Mutating an antibody Fv against an iron-sulfur cluster biosynthesis protein

The target is an iron-sulfur cluster biosynthesis family protein from Chengkuizengella, or possibly one domain of it: MQITITESAKNELMNKVNTDQYYIKLAHDAEGCGCIMSGVAQLWIVDEKDEFDLESNSEPFSILYDSRHEVFFEQEMKLDYIPNKKSFSLSSKQQIYNASMNLYKK

The starting Fv, with VH and VL each numbered sequentially from its own first residue: VH: DVQLQESGPSLVKPSQTLSLTCSVTGDSITSGYWSWIRKFPGNRLEYMGYVSYRGSTKYNPSLKSRISITRDTSKNQYYLDLNSVTTEDTATYYCANLFRGYWGQGTLVTVSA VL: DIVLTQSPATLSVTPGNSVSLSCRASQSIGLNLHWYQQKSHESPRLLIKAAFILASGIPSRFSGSGSGTDFTLSINSVETEDFGMYFCQQYDSTPFTFGGGTKLEIK

The predicted pose of the binder on its target:
Amino acid sequence: MQITITESAKNELMNKVNTDQYYIKLAHDAEGCGCIMSGVAQLWIVDEKDEFDLESNSEPFSILYDSRHEVFFEQEMKLDYIPNKKSFSLSSKQQIYNASMNLYKK
Amino acid sequence: DVQLQESGPSLVKPSQTLSLTCSVTGDSITSGYWSWIRKFPGNRLEYMGYVSYRGSTKYNPSLKSRISITRDTSKNQYYLDLNSVTTEDTATYYCANLFRGYWGQGTLVTVSA
Amino acid sequence: DIVLTQSPATLSVTPGNSVSLSCRASQSIGLNLHWYQQKSHESPRLLIKAAFILASGIPSRFSGSGSGTDFTLSINSVETEDFGMYFCQQYDSTPFTFGGGTKLEIK
Repeated sequence: MQITITESAKNELMNKVNTDQYYIKLAHDAEGCGCIMSGVAQLWIVDEKDEFDLESNSEPFSILYDSRHEVFFEQEMKLDYIPNKKSFSLSSKQQIYNASMNLYKK
Repeated sequence: DVQLQESGPSLVKPSQTLSLTCSVTGDSITSGYWSWIRKFPGNRLEYMGYVSYRGSTKYNPSLKSRISITRDTSKNQYYLDLNSVTTEDTATYYCANLFRGYWGQGTLVTVSA
Repeated sequence: DIVLTQSPATLSVTPGNSVSLSCRASQSIGLNLHWYQQKSHESPRLLIKAAFILASGIPSRFSGSGSGTDFTLSINSVETEDFGMYFCQQYDSTPFTFGGGTKLEIK
């Protein structure tokens, strides 16, 4: 899985997260959205990797993702930050996964 | 297209080691989790274990100490060794990636004196 | 170990009718469940990914629903090629486990 981090997203993540101490994880959360048959993409701050977590191909830092949930995403995606909305956006060439993501500490 | 293909002997004697190879094309075994599964007579399926993208392994406790899963990343292959087999180990053996739902063709291994 | 209980064990259906197959997990597995079809002497064929996502090349008459512990595979207007064994597989935690299967047969 390759995630292109835009300069805007990089700056916001570096401002809010000590990446020497924490990981950033792309999550697919079915329980938090209230959707029984689907879920929502979210960004999490986590202090450790879970058993099935993989590192995405991204710069300047890796974004974790659960390999069991890879099926919900595409192999090439873009993570952006929209300053006037104060939120992140996850998209690909084909679709928008989440137009307004917050960063949650877990 | 991702393809998995099992190879190895179809007949093994009791007390010997069953050894199988999975050849993977269209994806790298250094990405994701790669498993061995067997189907017994009577259609019961059993997960045997995986090897991860980093080469770590995790085995079904039911096979503890008898099973070894290894890999050769230069050949894009991973392997099953099952020690001290009995006739109860007669099954069709599959390699699979269970998160992505990829399965090999399967190979019948008979354990018989 | 997470037990997957499939029901019914055998389901007899006339082609053109619709059916539903059940898979129940002994604990919550979220959406971490695949559905497979397996015909005699063939490898498992992935039908439904992650409880509800139709796999590539699978006809739209197949669908999946559910989460947590209760999952359903539905076949709308069964065709003769659909007869065979169906099983669920959880990938939430090791050891990964499989349902006992449902045999779909012609009535």

All structures and outcomes here are computed predictions, and none has been checked by experiment.

Mutant 1 combines VH R54E with VL N32F. VH R54 forms a salt bridge with target E55 but lies near the like charge of target K49, and VL N32 hydrogen-bonds to target H69. Is the pair an upgrade over the baseline, the best design so far, which here is the starting Fv?

Result: Yes, it is a predicted upgrade and becomes the baseline. VH E54 reverses the charge relationships, pairing with target K49 while lying near E55. VL F32 trades the hydrogen bond for packing against target R68 and H69. VH Y33 also gains a hydrogen bond to the target D53 backbone, and VL T94 meets target F52. Broader packing or a better-placed salt bridge could explain the gain, but neither mutation can be credited alone.

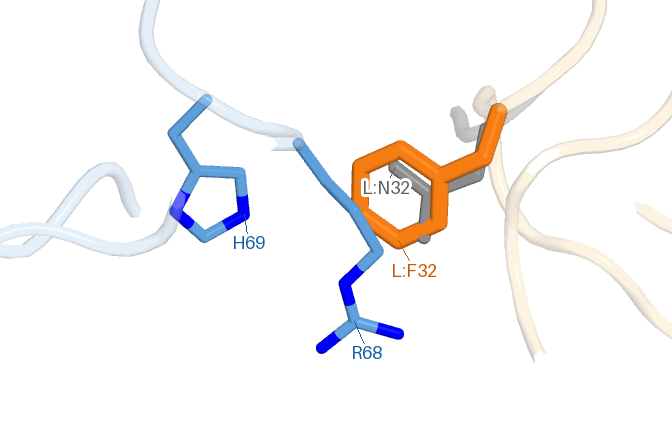
VL N32F beside target R68 and H69, with the old side chain in gray, the new one in orange and target residues in blue. In every panel, a dashed line is a polar contact in that particular model; the description keeps to bonds found in a majority of the models.

Mutant 2 is VH F99N, in CDR-H3, where the phenylalanine rests against target F52, S67 and R68. Does it bring about stronger binding than the baseline?

Result: No, predicted binding weakens. VH N99 hydrogen-bonds to target S67 but gives up the ring's packing. VL F52 picks up target I36, while VL A50 loses target F72. A small polar group probably cannot repay the loss of so much buried surface.

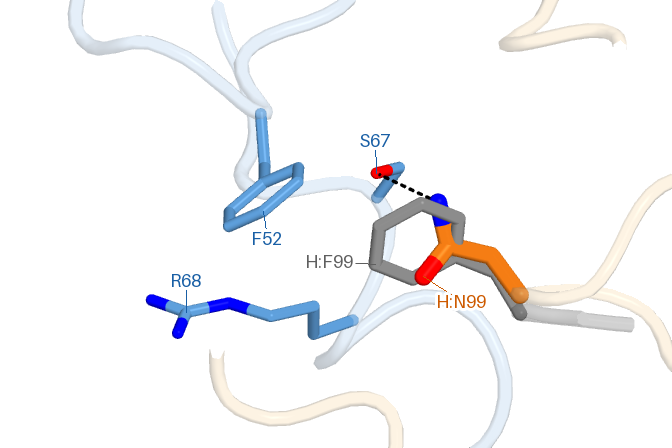
VH F99N with target F52, S67 and R68.

Mutant 3 is VH Y33E, in CDR-H1. The tyrosine hydrogen-bonds to the backbone of target E51 and D53 and lies against F52, L54 and S67. Does this variant retain less affinity than the baseline?

Result: Yes, it is predicted to retain less. VH E33 loses those hydrogen bonds and only grazes target F52, L54 and S67, although VL Y91 gains a bond to the target R68 backbone. Glutamate likely lacks the reach and flat surface of tyrosine, and it brings negative charge to an already acidic stretch.

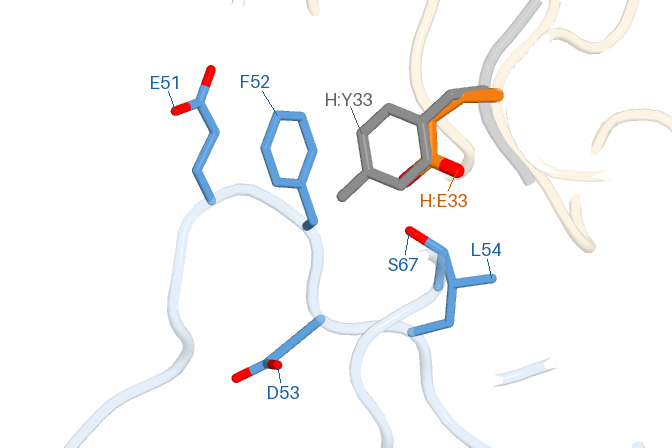
VH Y33E with target E51, F52, D53, L54 and S67.

Mutant 4 pairs VH Y53F with VL L31M. VH Y53, in CDR-H2, hydrogen-bonds to the target D53 backbone and touches L54, while VL L31, in CDR-L1, leans on target F72. Is this an upgrade?

Result: No, it is a predicted downgrade. VL M31 reaches target H28 and A30 as well as F72, and VL Y91 bonds to the target R68 backbone. However, VH F53 keeps only its packing on target L54, and nearby links disappear: VH Y33 to target D53, VH Y50 to target E51, and VH E54 to target K49. The missing hydroxyl may loosen this polar network, though the pair does not separate the two effects.

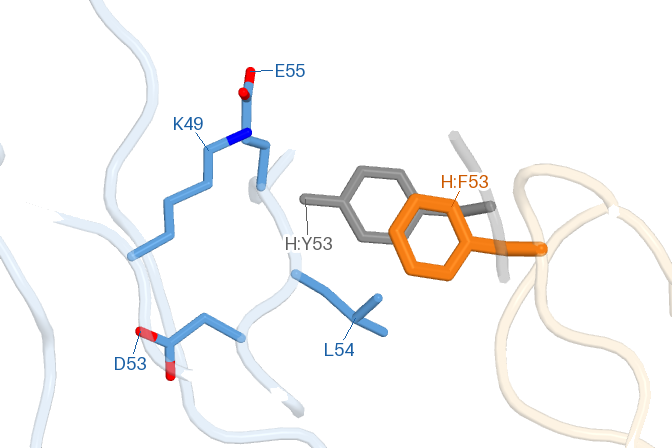
VH Y53F with target K49, D53, L54 and E55.

Mutant 5 carries VL A50L and VL Y91W. The alanine, in CDR-L2, touches target F72, and the tyrosine, in CDR-L3, lies along target R68. Do these mutations bring about stronger binding?

Result: No, predicted binding weakens sharply. The Fv has no reliable modelled placement on the target, so there are no new contacts to interpret. Both side chains grow, which makes crowding plausible, but either or both could be responsible.

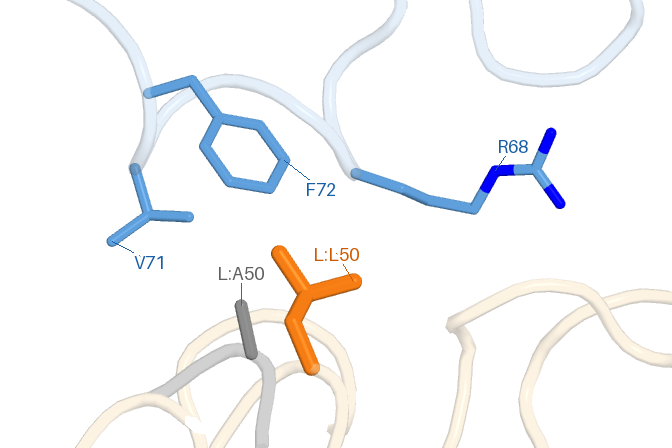
VL A50L with target R68, V71 and F72.

Mutant 6 combines VH K58Y with VL L31N. VH K58 lies against target E51 and forms a salt bridge with it, and VL L31 contacts target F72. Does this variant retain less affinity?

Result: Yes, it is predicted to retain far less. VH Y58 finds no lasting partner, and VL N31 only brushes target F72. VH Y33 loses its bond to target D53, VL T94 leaves target F52, and VH E54 is no longer close to target E55. Losing the salt bridge is a likely cost, but its share cannot be separated from that of the asparagine.

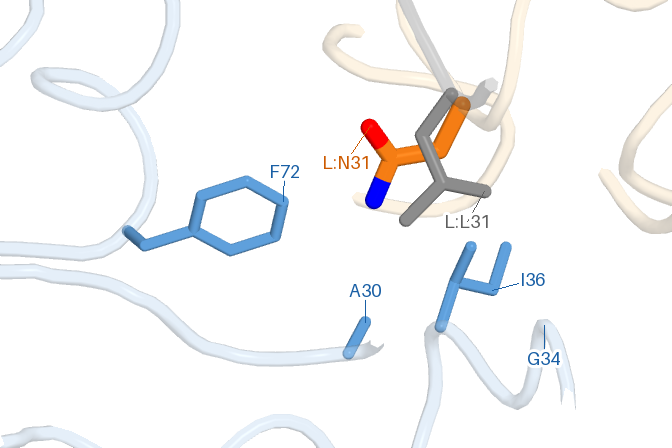
VL L31N with target A30, G34, I36 and F72.

Mutant 7 is VL G30Y, at a CDR-L1 glycine that makes no consistent contact with the target. Is it an upgrade?

Result: Yes, it is a predicted upgrade, and the baseline now carries VL G30Y along with VH R54E and VL N32F. The new ring settles against A30 in a target loop. It probably helps by adding contact surface where there was no side chain, without sacrificing an existing interaction.

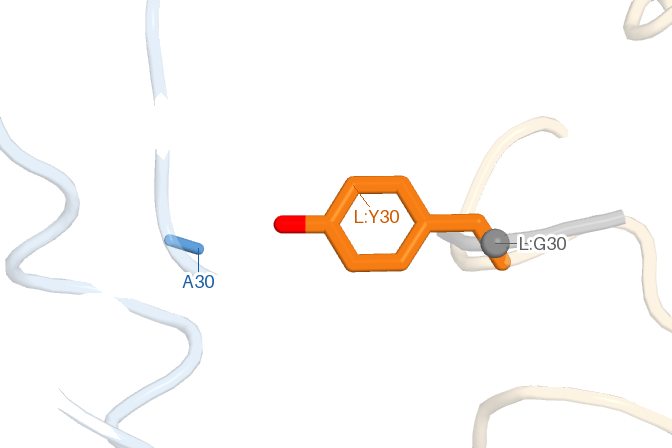
VL G30Y with target A30.

Mutant 8 is VL L31D, which replaces the leucine touching target F72. Does it bring about stronger binding than the new baseline?

Result: No, predicted binding is much weaker. VL D31 makes only glancing contact with target A30, H69 and F72. Three other interactions go: VH Y50 with target E51, VH R100 with target E70, and VL I53 with target V71. A short, negatively charged side chain may be costly to strip of water beside the F72 ring, and it may unsettle the fit more widely.

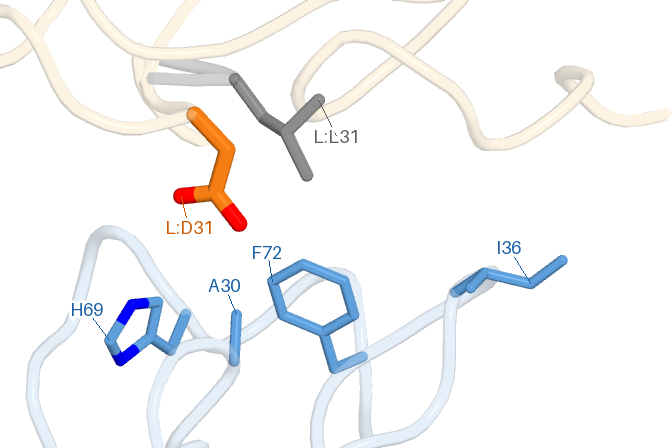
VL L31D with target A30, I36, H69 and F72.

Mutant 9 is VL D92W, in CDR-L3. The aspartate holds target R68 through both a salt bridge and a backbone hydrogen bond. Does this variant retain less affinity?

Result: Yes, far less by prediction. VL W92 keeps the backbone bond and lies against target R68, and VL Y30 gains contact with target E31, but the salt bridge is gone. Aromatic rings can pack well on arginine, yet here that seems a poor substitute for an opposite charge.

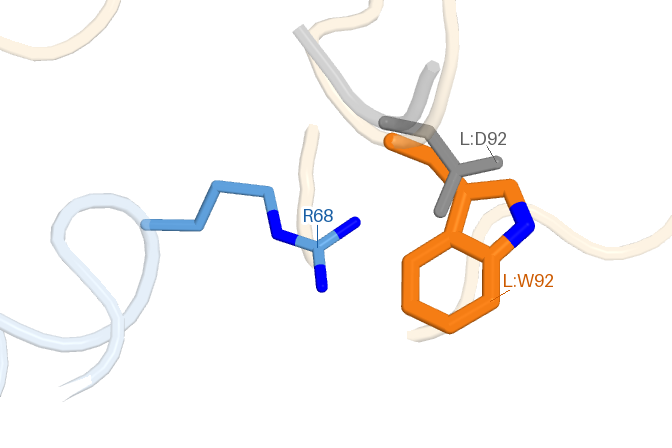
VL D92W with target R68.

Mutant 10 is VL L31R, again replacing the leucine next to target F72. Is it an upgrade?

Result: No, it is predicted to be a sideways move, and the baseline keeps its leucine. VL R31 has no stable target contact, and VL F52 loses target M37. The contacts do not explain why this costs so little. A long, flexible arginine may turn its charge toward water more easily than aspartate can. This suggests that the aspartate's penalty involves more than lost packing on target F72.

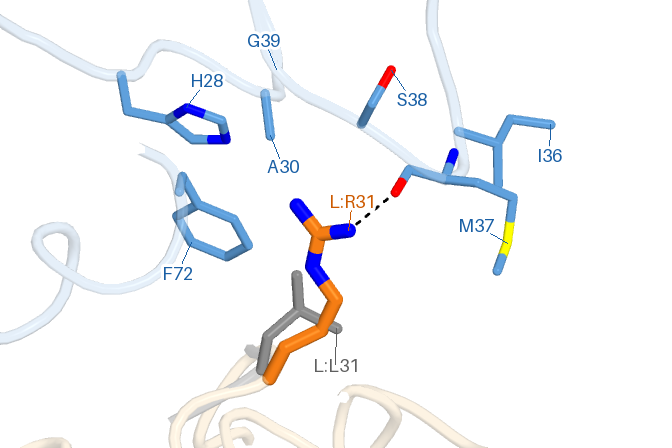
VL L31R with target H28, A30, I36, M37, S38, G39 and F72.

Mutant 11 pairs VH E54S with VL F52I. VH E54 bridges to target K49 while lying near E55, and VL F52, in CDR-L2, packs against target M37 and F72. Does the pair bring about stronger binding?

Result: No, predicted binding weakens. VH S54 no longer engages the target, and VL I52 only skims target S38. Relief from repulsion by target E55 apparently does not offset losing both a salt bridge and hydrophobic packing. Which loss matters more is unresolved.

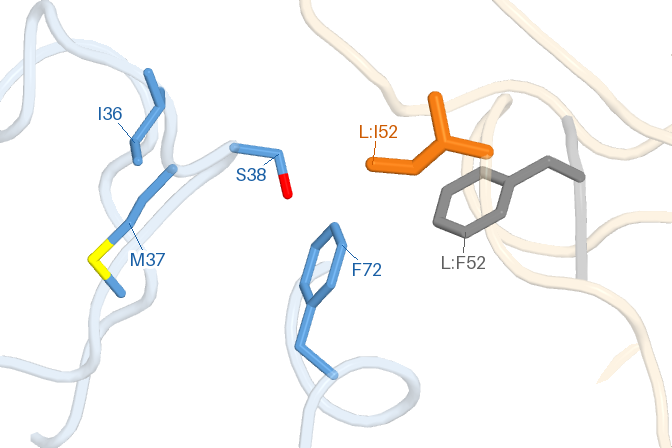
VL F52I with target I36, M37, S38 and F72.

Mutant 12 is VH Y53F on its own. In the current baseline, this tyrosine hydrogen-bonds to target K49 and E55 and rests against L54 and E55. Does the variant retain less affinity?

Result: Yes, it is predicted to retain less. VH F53 touches only target L54, and the salt bridge from VH E54 to target K49 disappears, as in mutant 4. Since only the hydroxyl is removed, that group likely helps organize the charged residues around it.

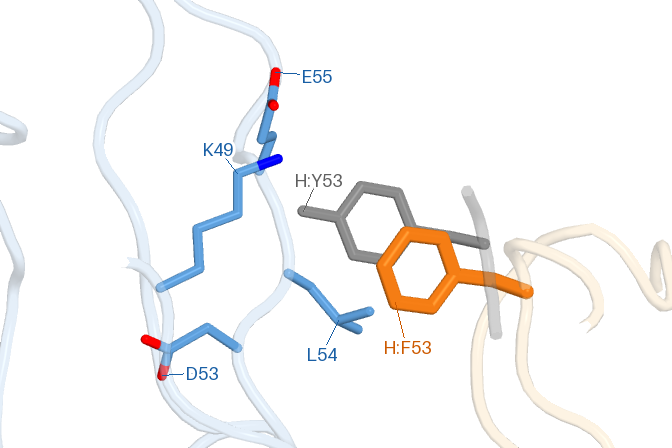
VH Y53F with target K49, D53, L54 and E55.

Mutant 13 is VL D92M, at the aspartate that pairs with target R68 through its charge and a backbone hydrogen bond. Is it an upgrade?

Result: No, it is a predicted downgrade. VL M92 preserves only the backbone bond. As with tryptophan, the missing salt bridge is the likely cause. The drop is smaller here, perhaps because flexible methionine is easier to accommodate.

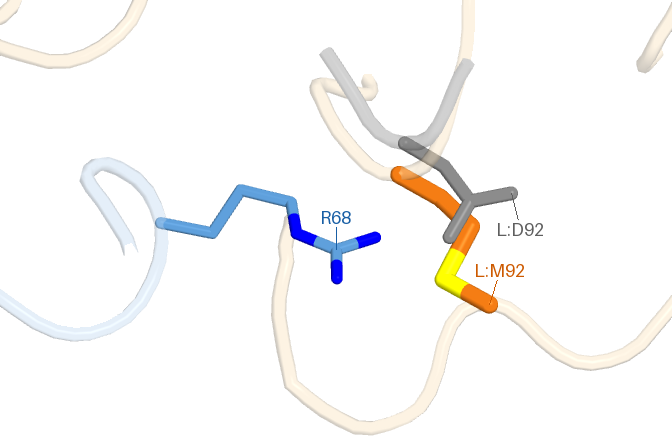
VL D92M with target R68.

Mutant 14 combines VL L31I with VL D92F, changing the leucine against target F72 and the aspartate paired with target R68. Does it bring about stronger binding?

Result: No, predicted binding weakens greatly. VL I31 still contacts target F72, while VL F92 retains just the backbone bond to target R68. The other mutants at VL 92 make the lost charge the leading suspect, although isoleucine's different branching could contribute.

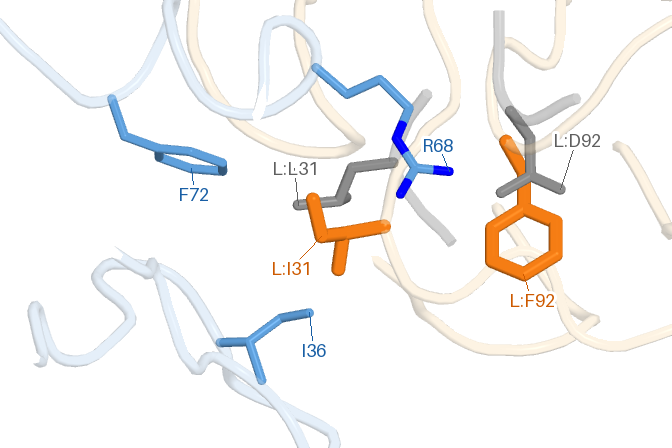
VL L31I and VL D92F with target I36, R68 and F72.

Mutant 15 pairs VH Y33S with VL Y30T. VH Y33 now bonds to the backbone of target E51 and D53 and packs against F52 and D53, while VL Y30 rests on target A30. Does this variant retain less affinity?

Result: Yes, it is predicted to retain much less. Neither VH S33 nor VL T30 stays in contact with the target. Both keep a hydroxyl, but they are probably too short to reach what the tyrosines touch. The loss agrees with mutants 3 and 7, though it cannot be divided between the two positions.

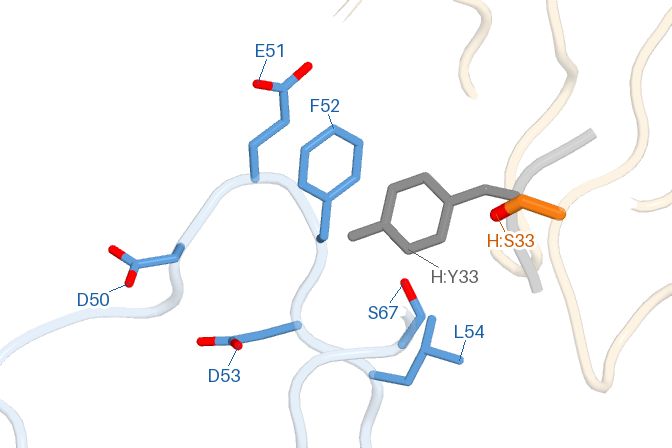
VH Y33S with target D50, E51, F52, D53, L54 and S67.

The best design overall is mutant 7, carrying VH R54E, VL G30Y and VL N32F. It is predicted to bind far better than the starting Fv, with moderate confidence in the modelled interface.

Its sequence is: VH: DVQLQESGPSLVKPSQTLSLTCSVTGDSITSGYWSWIRKFPGNRLEYMGYVSYEGSTKYNPSLKSRISITRDTSKNQYYLDLNSVTTEDTATYYCANLFRGYWGQGTLVTVSA VL: DIVLTQSPATLSVTPGNSVSLSCRASQSIYLFLHWYQQKSHESPRLLIKAAFILASGIPSRFSGSGSGTDFTLSINSVETEDFGMYFCQQYDSTPFTFGGGTKLEIK

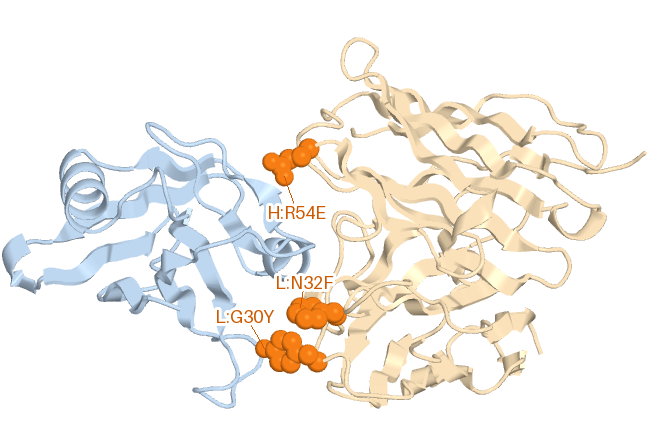
The whole final complex, with the target in pale blue, the Fv in pale orange and the side chains that differ from the start as orange spheres.

Against the target's K49 to E55 stretch, the predictions favor tyrosines that both pack and hydrogen-bond, at VH 33 and VH 53, and an aromatic ring at VH 99 spanning target F52, S67 and R68. They also support keeping VH K58 opposite target E51 and VH E54 opposite target K49, though those positions change only in double mutants.

On the target helix from S67 to F72, the predictions favor a negative charge at VL 92 for R68. The best design also sets VL F32 against target R68 and H69, pairs VH R100 with target E70, and surrounds target F72 with nonpolar VL L31, A50, F52 and I53. Tyrosine at VL 30 adds useful predicted contact with target A30, and VL 31 tolerates arginine as well as leucine.

The predictions argue against aspartate at VL 31, hydrophobic replacements for VL D92, removing the VH Y53 hydroxyl, exchanging the rings at VH 33 or VH 99 for smaller polar groups, and enlarging VL A50 and Y91 together.